# Antibody variants against an alphaproteobacterial ribosomal-protein-alanine acetyltransferase

Target sequence: MTMRTDDVPDDVKPSDLMVLKTGIEGADIVFALHQACFPPGSGERWSHTDLCEVLRMPGTLALIASRDDQPLGYGLARFAADECELLSLAVADPQRRSGVAHALVGHLIHLCRNRSMARLFLEVREDNEAARALYNKSGFKMVGRRPRYYKMANGTAKDAVTMAYSLND

Starting Fv, numbered sequentially along each chain: VH: QVQLVQSGAEVKKPGASVKVSCKASGYTFTDYDMHWVRQAPGQGLEWMGYIIPELGKTKYNEKFKGKATMTSDTSASTAYMELSSLRSDDTAVYYCARDENFFLQMDYWGQGTTVTVSS VL: DIVMTQSPSTLSASVGDRVTITCKASQSVGYELAWYQQKPGKAPKLLISDTRTLRSGVPSRFSGSGSGTEFTLTISSLQPDDFATYFCQQSWDGRLTFGQGTKLEIK

Computed backbone of the complex, before any changes:
């Protein structure tokens, strides 16, 4: 397979968007983006302390997508053995979210391929149609479902859908 | 304190083999890939390959396939690189270097091991 | 194979000078470009990851820029400790390729 310099999704232009890797040194930027994307009471909010603990775990990295030095979104992933898990993905620019989100996911797939990972996987709430559509378009396939995995503030529960991108043939 | 300590200098004759060791400390050995890089006298840096200690999986620069063999002993937190059928143009300094977070960039380096091949 | 070409091969400069080292790739490497510093008899030291991300403990007078096929390392005000050989390194294709090096010498 011949790889182009922009193997991220076609709607992402290199001159418009920069995706860089970071670890604990980027925690404040990741936290600021997280707060902008997950308001209080959303059920998906991490404390700054929790985020730092995750970023200190071996194999954890964050990706920050920026335009003109303005951070627009992040992806948080953990490499363990021959698998990678996308832990969190958030984009602060909703009218351009598909371009930024595609760039983040595409860059993570690229990193996984370069490290000969077997697969990249994630869990997403069953009712998160936008995220599931993004992951489907990016080449992820549904591989499982965990009933009543997410506990909602109103006492109801939602299933988790496990999706994976296979990097083996 | 992350530290990579390599075995001492070696003087070998053509046709011999050499095995360089790289002992890691200050971090969990199996959490990071280990690279090997050579530098011939007065020359630049040349990547030889890496090993994933957790998996025992290796990736070689094609130039060094059949020449270099990379292994590790996880119980001793030690990576090894063996060169076979040594020639005079194998004379170089050989470095081990840790790959932080699996990104093919080397954040900590060993002190280097000089291998001299002469008749 | 991706070829990395640095210029100049040797650079003479004085303490306090602003210096720039260029690295060109034979094909695009996106932002996957690192810079290393090496002093005689010592192992290389990683200065910059991902084109411009300064590593912990590296002085702020070092900066990186570029994308695709052309990259620069800049030292804004040269200090005595900065006289060394500098290497760029790409990783875009899952292999590591170094430039040939730029020796920065005292004028």
């Amino acid at each position: 397979m011949t790889m182009r310099t922009d193997d991220v999704p076609d709607d992402v232009k290199p001159s418009d968007l920069m995706v860089l890797k970071t670890g604990i040194e980027g925690a404040d930027i990741v936290f600021a983006l997280h707060q902008a994307c997950f308001p209080p009471g959303s059920g998906e909010r991490w404390s700054h302390t929790d985020l730092c603990e995750v970023l200190r775990m071996p194999g954890t990295l964050a990706l920050i997508a920026s335009r003109d030095d303005q951070p627009l979104g992040y992806g948080l992933a953990r490499f363990a053995a021959d698998e990678c898990e996308l832990l969190s993905l958030a984009v602060a620019d909703p009218q351009r979210r598909s371009g930024v989100a595609h760039a983040l996911v595409g860059h993570l797939i690229h990193l996984c391929r370069n490290r000969s990972m077997a697969r990249l996987f994630l869990e997403v709430r069953e009712d998160n149609e936008a995220a599931r559509a993004l992951y489907n378009k990016s080449g992820f396939k549904m591989v499982g479902r965990r009933p009543r995995y997410y506990k909602m503030a109103n006492g109801t529960a939602k299933d988790a859908v496990t999706m994976a991108y296979s990097l083996n043939d | 304190q992350v530290q990579l300590v390599q075995s001492g200098a070696e003087v070998k004759k053509p046709g011999a083999s050499v095995k360089v060791s790289c002992k890691a400390s200050g971090y969990t050995f199996t959490d990071y890939d280990m690279h090997w890089v050579r530098q011939a006298p007065g020359q630049g840096l040349e990547w030889m390959g890496y090993i994933i200690p957790e998996l025992g999986k290796t990736k070689y620069n094609e130039k060094f396939k059949g020449k270099a063999t990379m292994t590790s002993d996880t119980s001793a937190s030690t990576a090894y690189m063996e060169l076979s059928s040594l020639r005079s143009d194998d004379t170089a300094v050989y470095y081990c270097a840790r790959d932080e977070n699996f990104f093919l960039q080397m954040d900590y380096w060993g002190q280097g091991t000089t291998v001299t091949v002469s008749s | 194979d991706i070829v990395m070409t640095q210029s100049p091969s040797t650079l003479s400069a004085s303490v306090g000078d602003r210096v720039t080292i260029t690295c060109k790739a034979s094909q695009s490497v996106g932002y996957e470009l690192a810079w290393y510093q090496q002093k005689p008899g010592k192992a290389p030291k990683l200065l910059i990851s991902d084109t411009r991300t300064l590593r912990s403990g590296v002085p702020s007078r070092f900066s990186g820029s570029g994308s695709g096929t052309e990259f620069t390392l800049t030292i804004s005000s040269l200090q005595p400790d900065d006289f060394a050989t500098y290497f760029c390194q790409q990783s875009w294709d899952g292999r590591l390729t170094f430039g040939q090096g730029t020796k920065l010498e005292i004028k």

All structures and binding outcomes described here were predicted by computer rather than measured.

## 1. VL S28F

VL S28, in CDR-L1, had no steady contact with the target. With phenylalanine there, predicted binding was about the same, and the starting design remained the current lead. A few contacts shifted elsewhere, but the ring found no steady partner either, suggesting that this position lay outside the interface.

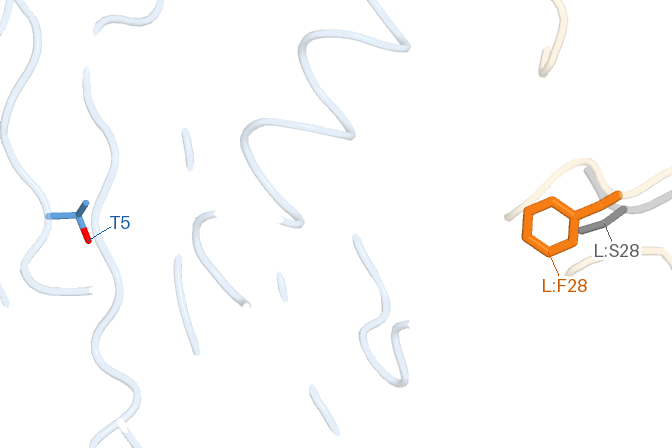
VL S28F and target T5, with the old side chain gray, the new one orange and the target blue. Throughout, dashed lines are the polar contacts of just the one model drawn; the text counts only contacts that most of the models share.

## 2. VH F103Y

In CDR-H3, VH F103 rested against target K21, L61 and L111. The tyrosine design scored above the start and became the current lead. Its ring kept target K21 and L61 but left L111. The added hydroxyl may have suited a partly polar site while preserving aromatic packing.

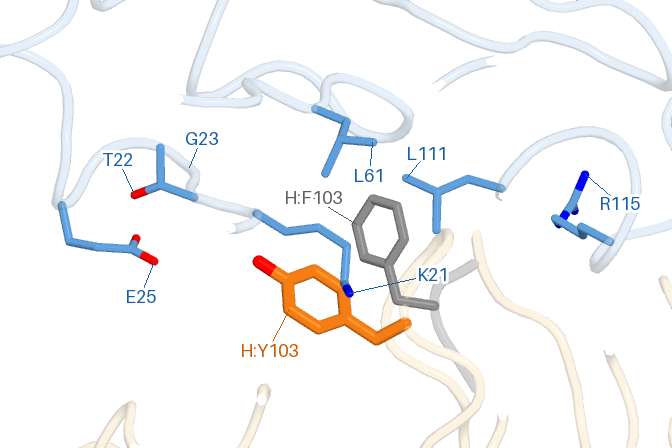
VH F103Y with target K21, T22, G23, L61 and L111.

## 3. VL Y31I

VL Y31, in CDR-L1, lay against target M18 and L20. Isoleucine made the modelled interaction much weaker. It reached both residues, but VL R52 lost target M18 and VH E54 lost target A81. A short, branched side chain probably covered this hydrophobic strand less well than a broad ring.

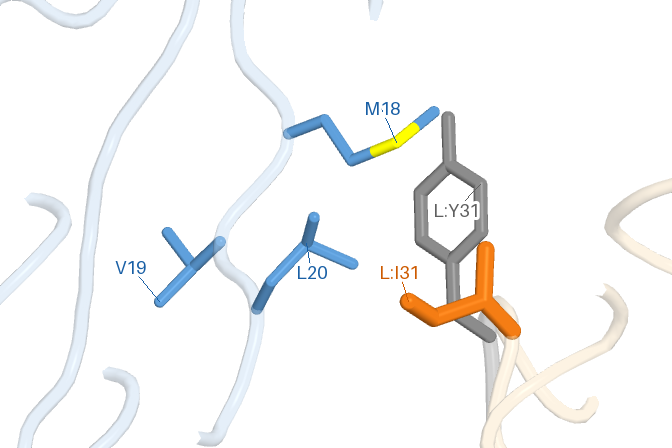
VL Y31I with target M18, V19 and L20.

## 4. VH E54W/L104Q

VH E54, in CDR-H2, touched target A81 and hydrogen-bonded to its backbone, while VH L104, in CDR-H3, met target N114. This design scored far below the current lead. The tryptophan lay against target A80 and A81, the glutamine had no steady partner, and VL D50 lost its bond to the target K21 backbone. Added bulk or lost leucine packing could have been responsible, but neither change was tested alone.

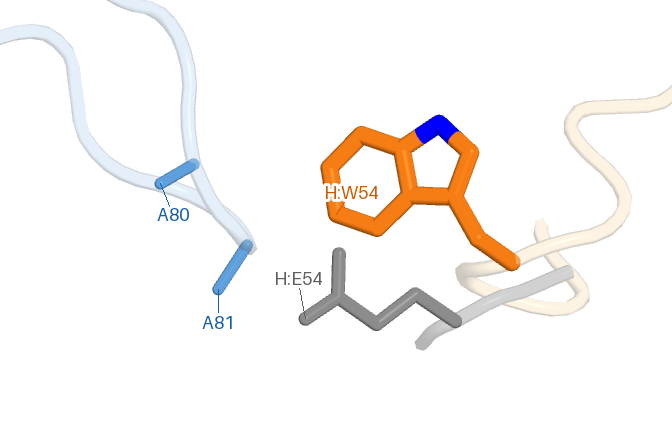
VH E54W with target A80 and A81.

## 5. VL D50V

VL D50, in CDR-L2, held target K21 through packing, a salt bridge and a hydrogen bond to its backbone. Predicted binding was far weaker with valine, which touched only target L20. Despite new backbone hydrogen bonds elsewhere, the lysine apparently needed its acidic partner.

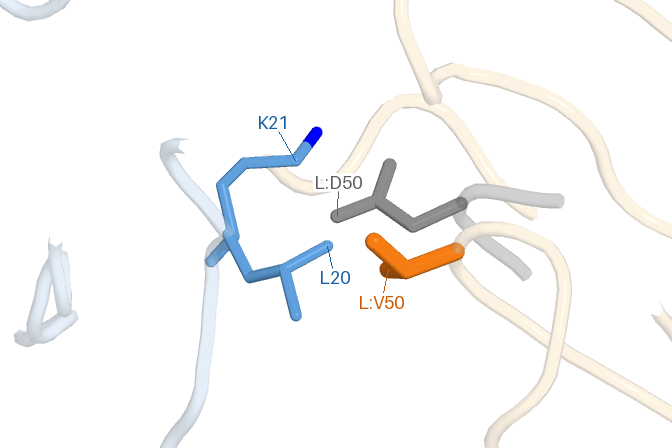
VL D50V with target L20 and K21.

## 6. VH L55N/F102Y

VH L55, in CDR-H2, covered target A81 and D82, and VH F102, in CDR-H3, sat among target L61, F79 and R115. Changing both made the modelled interaction much weaker. The asparagine only grazed the leucine's partners, while the tyrosine met target G59, F79 and R115 and bonded to R115 through its own backbone. Lost leucine packing was a plausible cause, though the pair left each change's share unclear.

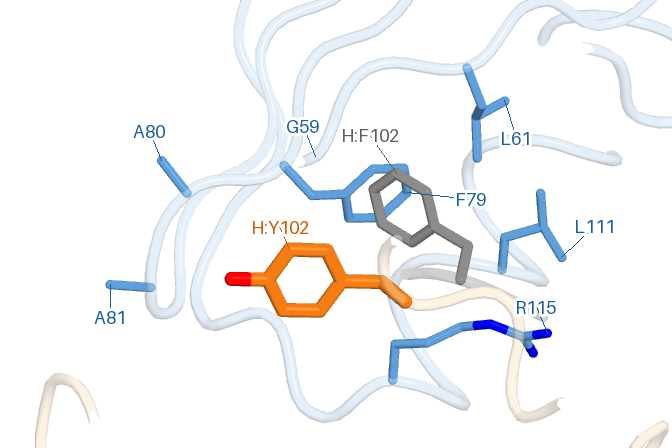
VH F102Y with target G59, L61, F79 and R115.

## 7. VL R52W

In the current lead, VL R52 of CDR-L2 leaned on target M18. The tryptophan design scored far below that lead. The ring settled on target L20 instead, and VL D50 and VH E54 lost their hydrogen bonds to the target backbone. A rigid, bulky group may have disturbed the neighbouring hold on target K21.

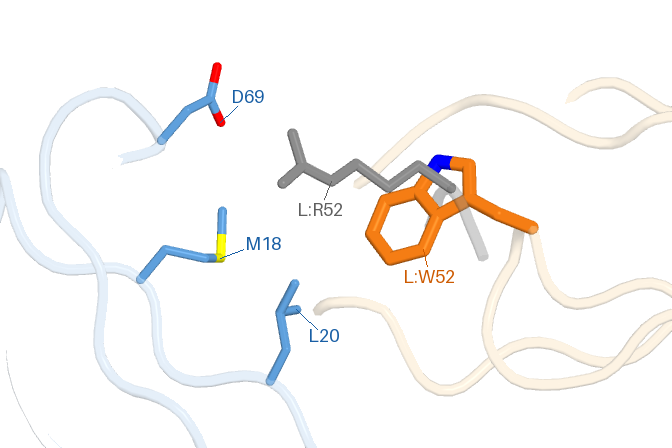
VL R52W with target M18, L20 and D69.

## 8. VL Y31K

Lysine replaced the CDR-L1 tyrosine that covered target M18 and L20. Predicted binding was much weaker. The complex could not be modelled with confidence, so no new contacts could be assigned. As with isoleucine, removing the ring was a possible cause.

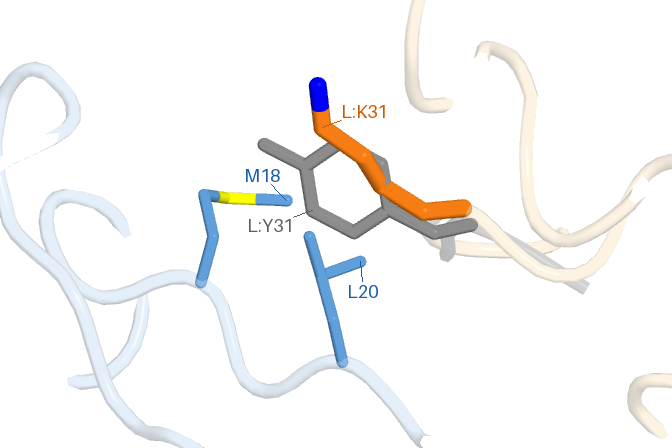
VL Y31K with target M18 and L20.

## 9. VL S91D

VL S91, in CDR-L3, only brushed target N114. With aspartate, the modelled interaction got far weaker. The new side chain made glancing contact with target K21 and N114, and hydrogen bonds to target H107 and H110 appeared elsewhere. These contacts did not explain the drop.

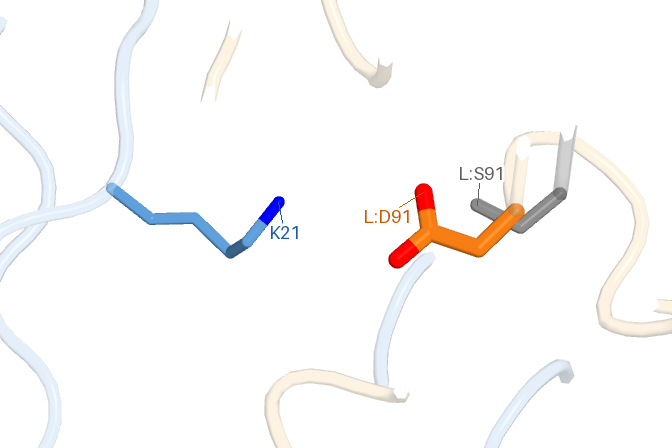
VL S91D with target K21.

## 10. VH Y50P

VH Y50, at the start of CDR-H2, lightly touched target N114 and R115. The proline design scored far below the current lead. Proline made no steady contact, and VH K57 lost its hydrogen bond to the target S116 backbone. Since the tyrosine had touched so little, proline's constrained backbone probably did the harm by distorting the base of the loop.

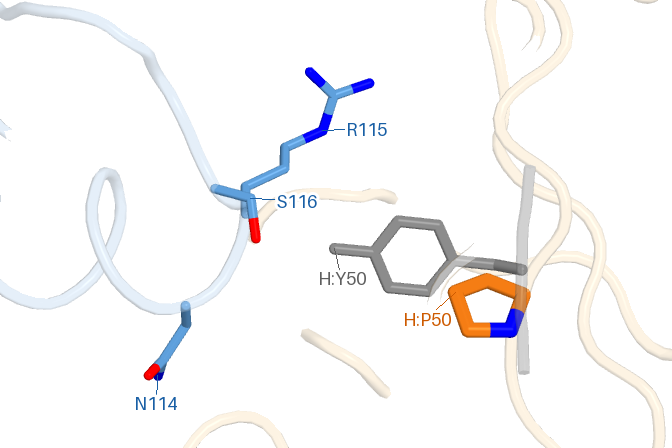
VH Y50P with target N114, R115 and S116.

## 11. VH F102S/VL G94E

VH F102 nestled against target L61, F79 and R115, while the backbone of VL G94, in CDR-L3, hydrogen-bonded to target N114. Predicted binding was far weaker after both changes, and no reliable arrangement of the complex emerged. Serine may have left a hydrophobic site empty, or glutamate may have crowded the loop; this design could not separate the two.

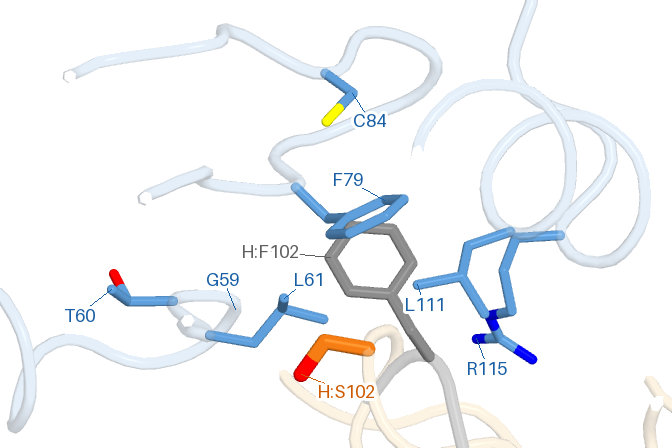
VH F102S with target G59, L61, F79 and R115.

## 12. VH E54D/VL W92N

VH E54 touched target A81 and bonded to its backbone. VL W92, in CDR-L3, lay against target H110 and bonded through its own backbone to target N114. The modelled interaction got much weaker. The shorter aspartate scarcely reached target A81, while the asparagine kept the backbone bond and traded packing on target H110 for a hydrogen bond. Losing the large ring may have mattered, although neither change was isolated.

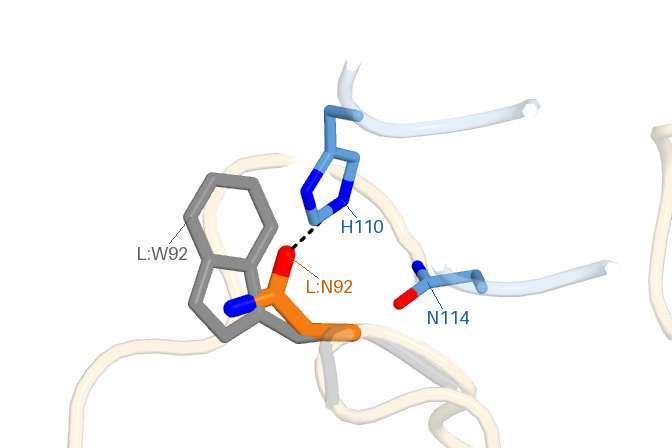
VL W92N with target H110 and N114.

## 13. VH L55N

The CDR-H2 leucine resting on target A81 and D82 was now changed alone. The design scored far below the current lead. Asparagine held no steady contact, and VH K57 lost its bond to target S116. This position seemed to need nonpolar packing. The change could also have accounted for design 6, leaving the effect of VH F102Y unknown.

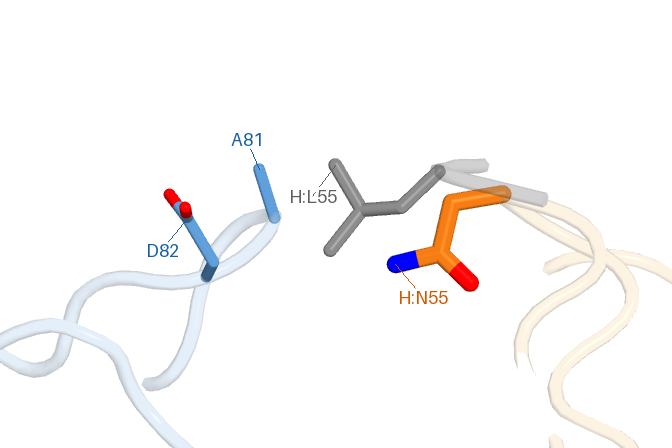
VH L55N with target A81 and D82.

## 14. VH Y50H/E54I

In CDR-H2, VH Y50 skimmed target N114 and R115, and VH E54 touched and hydrogen-bonded to target A81. Predicted binding was stronger, and both changes joined VH F103Y in the current lead. The histidine had no steady contact, and the isoleucine only grazed target A81 and R115. However, VH N101 in CDR-H3 now lay against target G59 and bonded to the backbone of G59 and T60. The gain may therefore have come from the loops settling differently, and neither change could be credited alone.

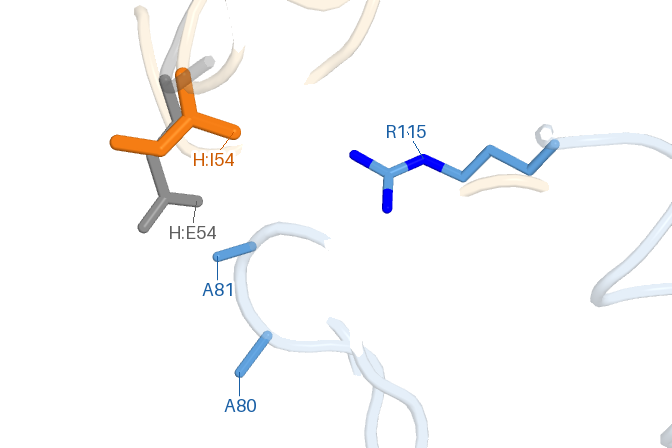
VH E54I with target A80, A81 and R115.

## 15. VH I52R

VH I52, in CDR-H2, rested on target R115. With arginine, the modelled interaction got stronger, and the change was kept. The arginine lay against target A81 and hydrogen-bonded to the backbone of A81 and R115. VH I54 closed in on target A81, and VH F102 shifted its packing from target R115 to M117 while gaining a backbone bond to R115. Arginine's reach and multiple donors probably outweighed the losses, which included the salt bridge from VH D33 to target R115.

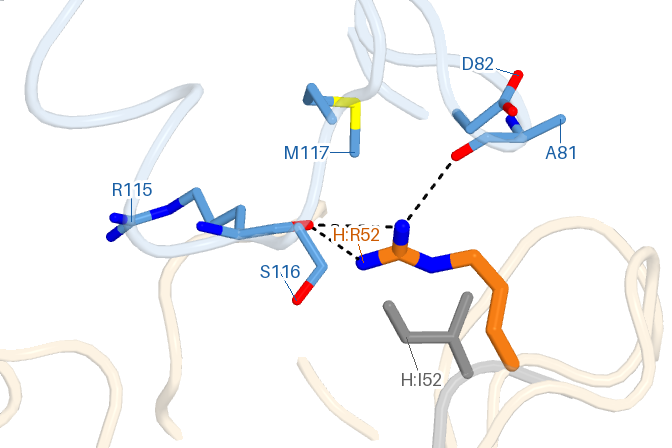
VH I52R with target A81, D82, R115, S116 and M117.

## The final design and what the predictions favored

Design 15 was the best overall and scored far above the start, carrying VH Y50H/I52R/E54I/F103Y with VL unchanged.

Final sequence: VH: QVQLVQSGAEVKKPGASVKVSCKASGYTFTDYDMHWVRQAPGQGLEWMGHIRPILGKTKYNEKFKGKATMTSDTSASTAYMELSSLRSDDTAVYYCARDENFYLQMDYWGQGTTVTVSS VL: DIVMTQSPSTLSASVGDRVTITCKASQSVGYELAWYQQKPGKAPKLLISDTRTLRSGVPSRFSGSGSGTEFTLTISSLQPDDFATYFCQQSWDGRLTFGQGTKLEIK

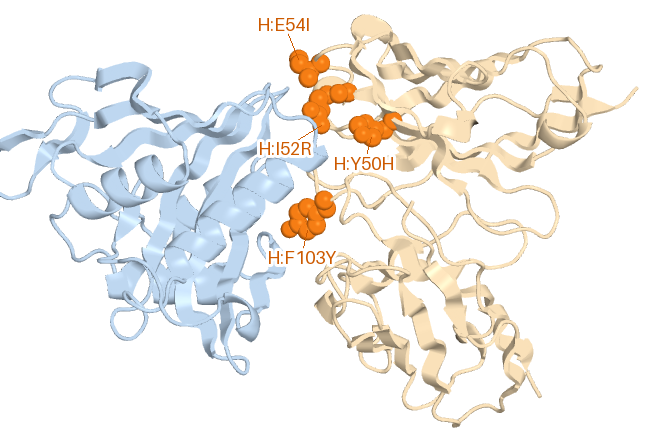
The final complex, with the target pale blue, the binder pale orange and side chains that differ from the start as orange spheres.

In this confidently modelled interface, the predictions favored aromatic rings on the target's nonpolar surfaces. VH F102 met target G59, F79 and M117, VL Y31 covered target M18 and L20, and VL W92 lay on target H110. At VH 103 they preferred tyrosine, which rested on target K21 and L61 and also bonded to the backbone of T22 and G23.

Around these rings, they favored an acid at VL 50 for target K21, and arginine at VL 52, which paired with target D69. The target's loops suited hydrogen-bonding side chains, with VH R52 reaching the backbone of target A81 and R115, and VH N101 that of target G59 and T60. Leucine at VH 55 supplied nonpolar cover for target A81 and D82.

The predictions argued against removing the ring at VL 31 or the charge at VL 50, and against tryptophan at VL 52, aspartate at VL 91, proline at VH 50 and asparagine at VH 55. Small polar replacements for VH F102 and VL W92 also looked risky, as did VH L104Q, VL G94E and tryptophan or aspartate at VH 54, though that evidence came only from paired changes.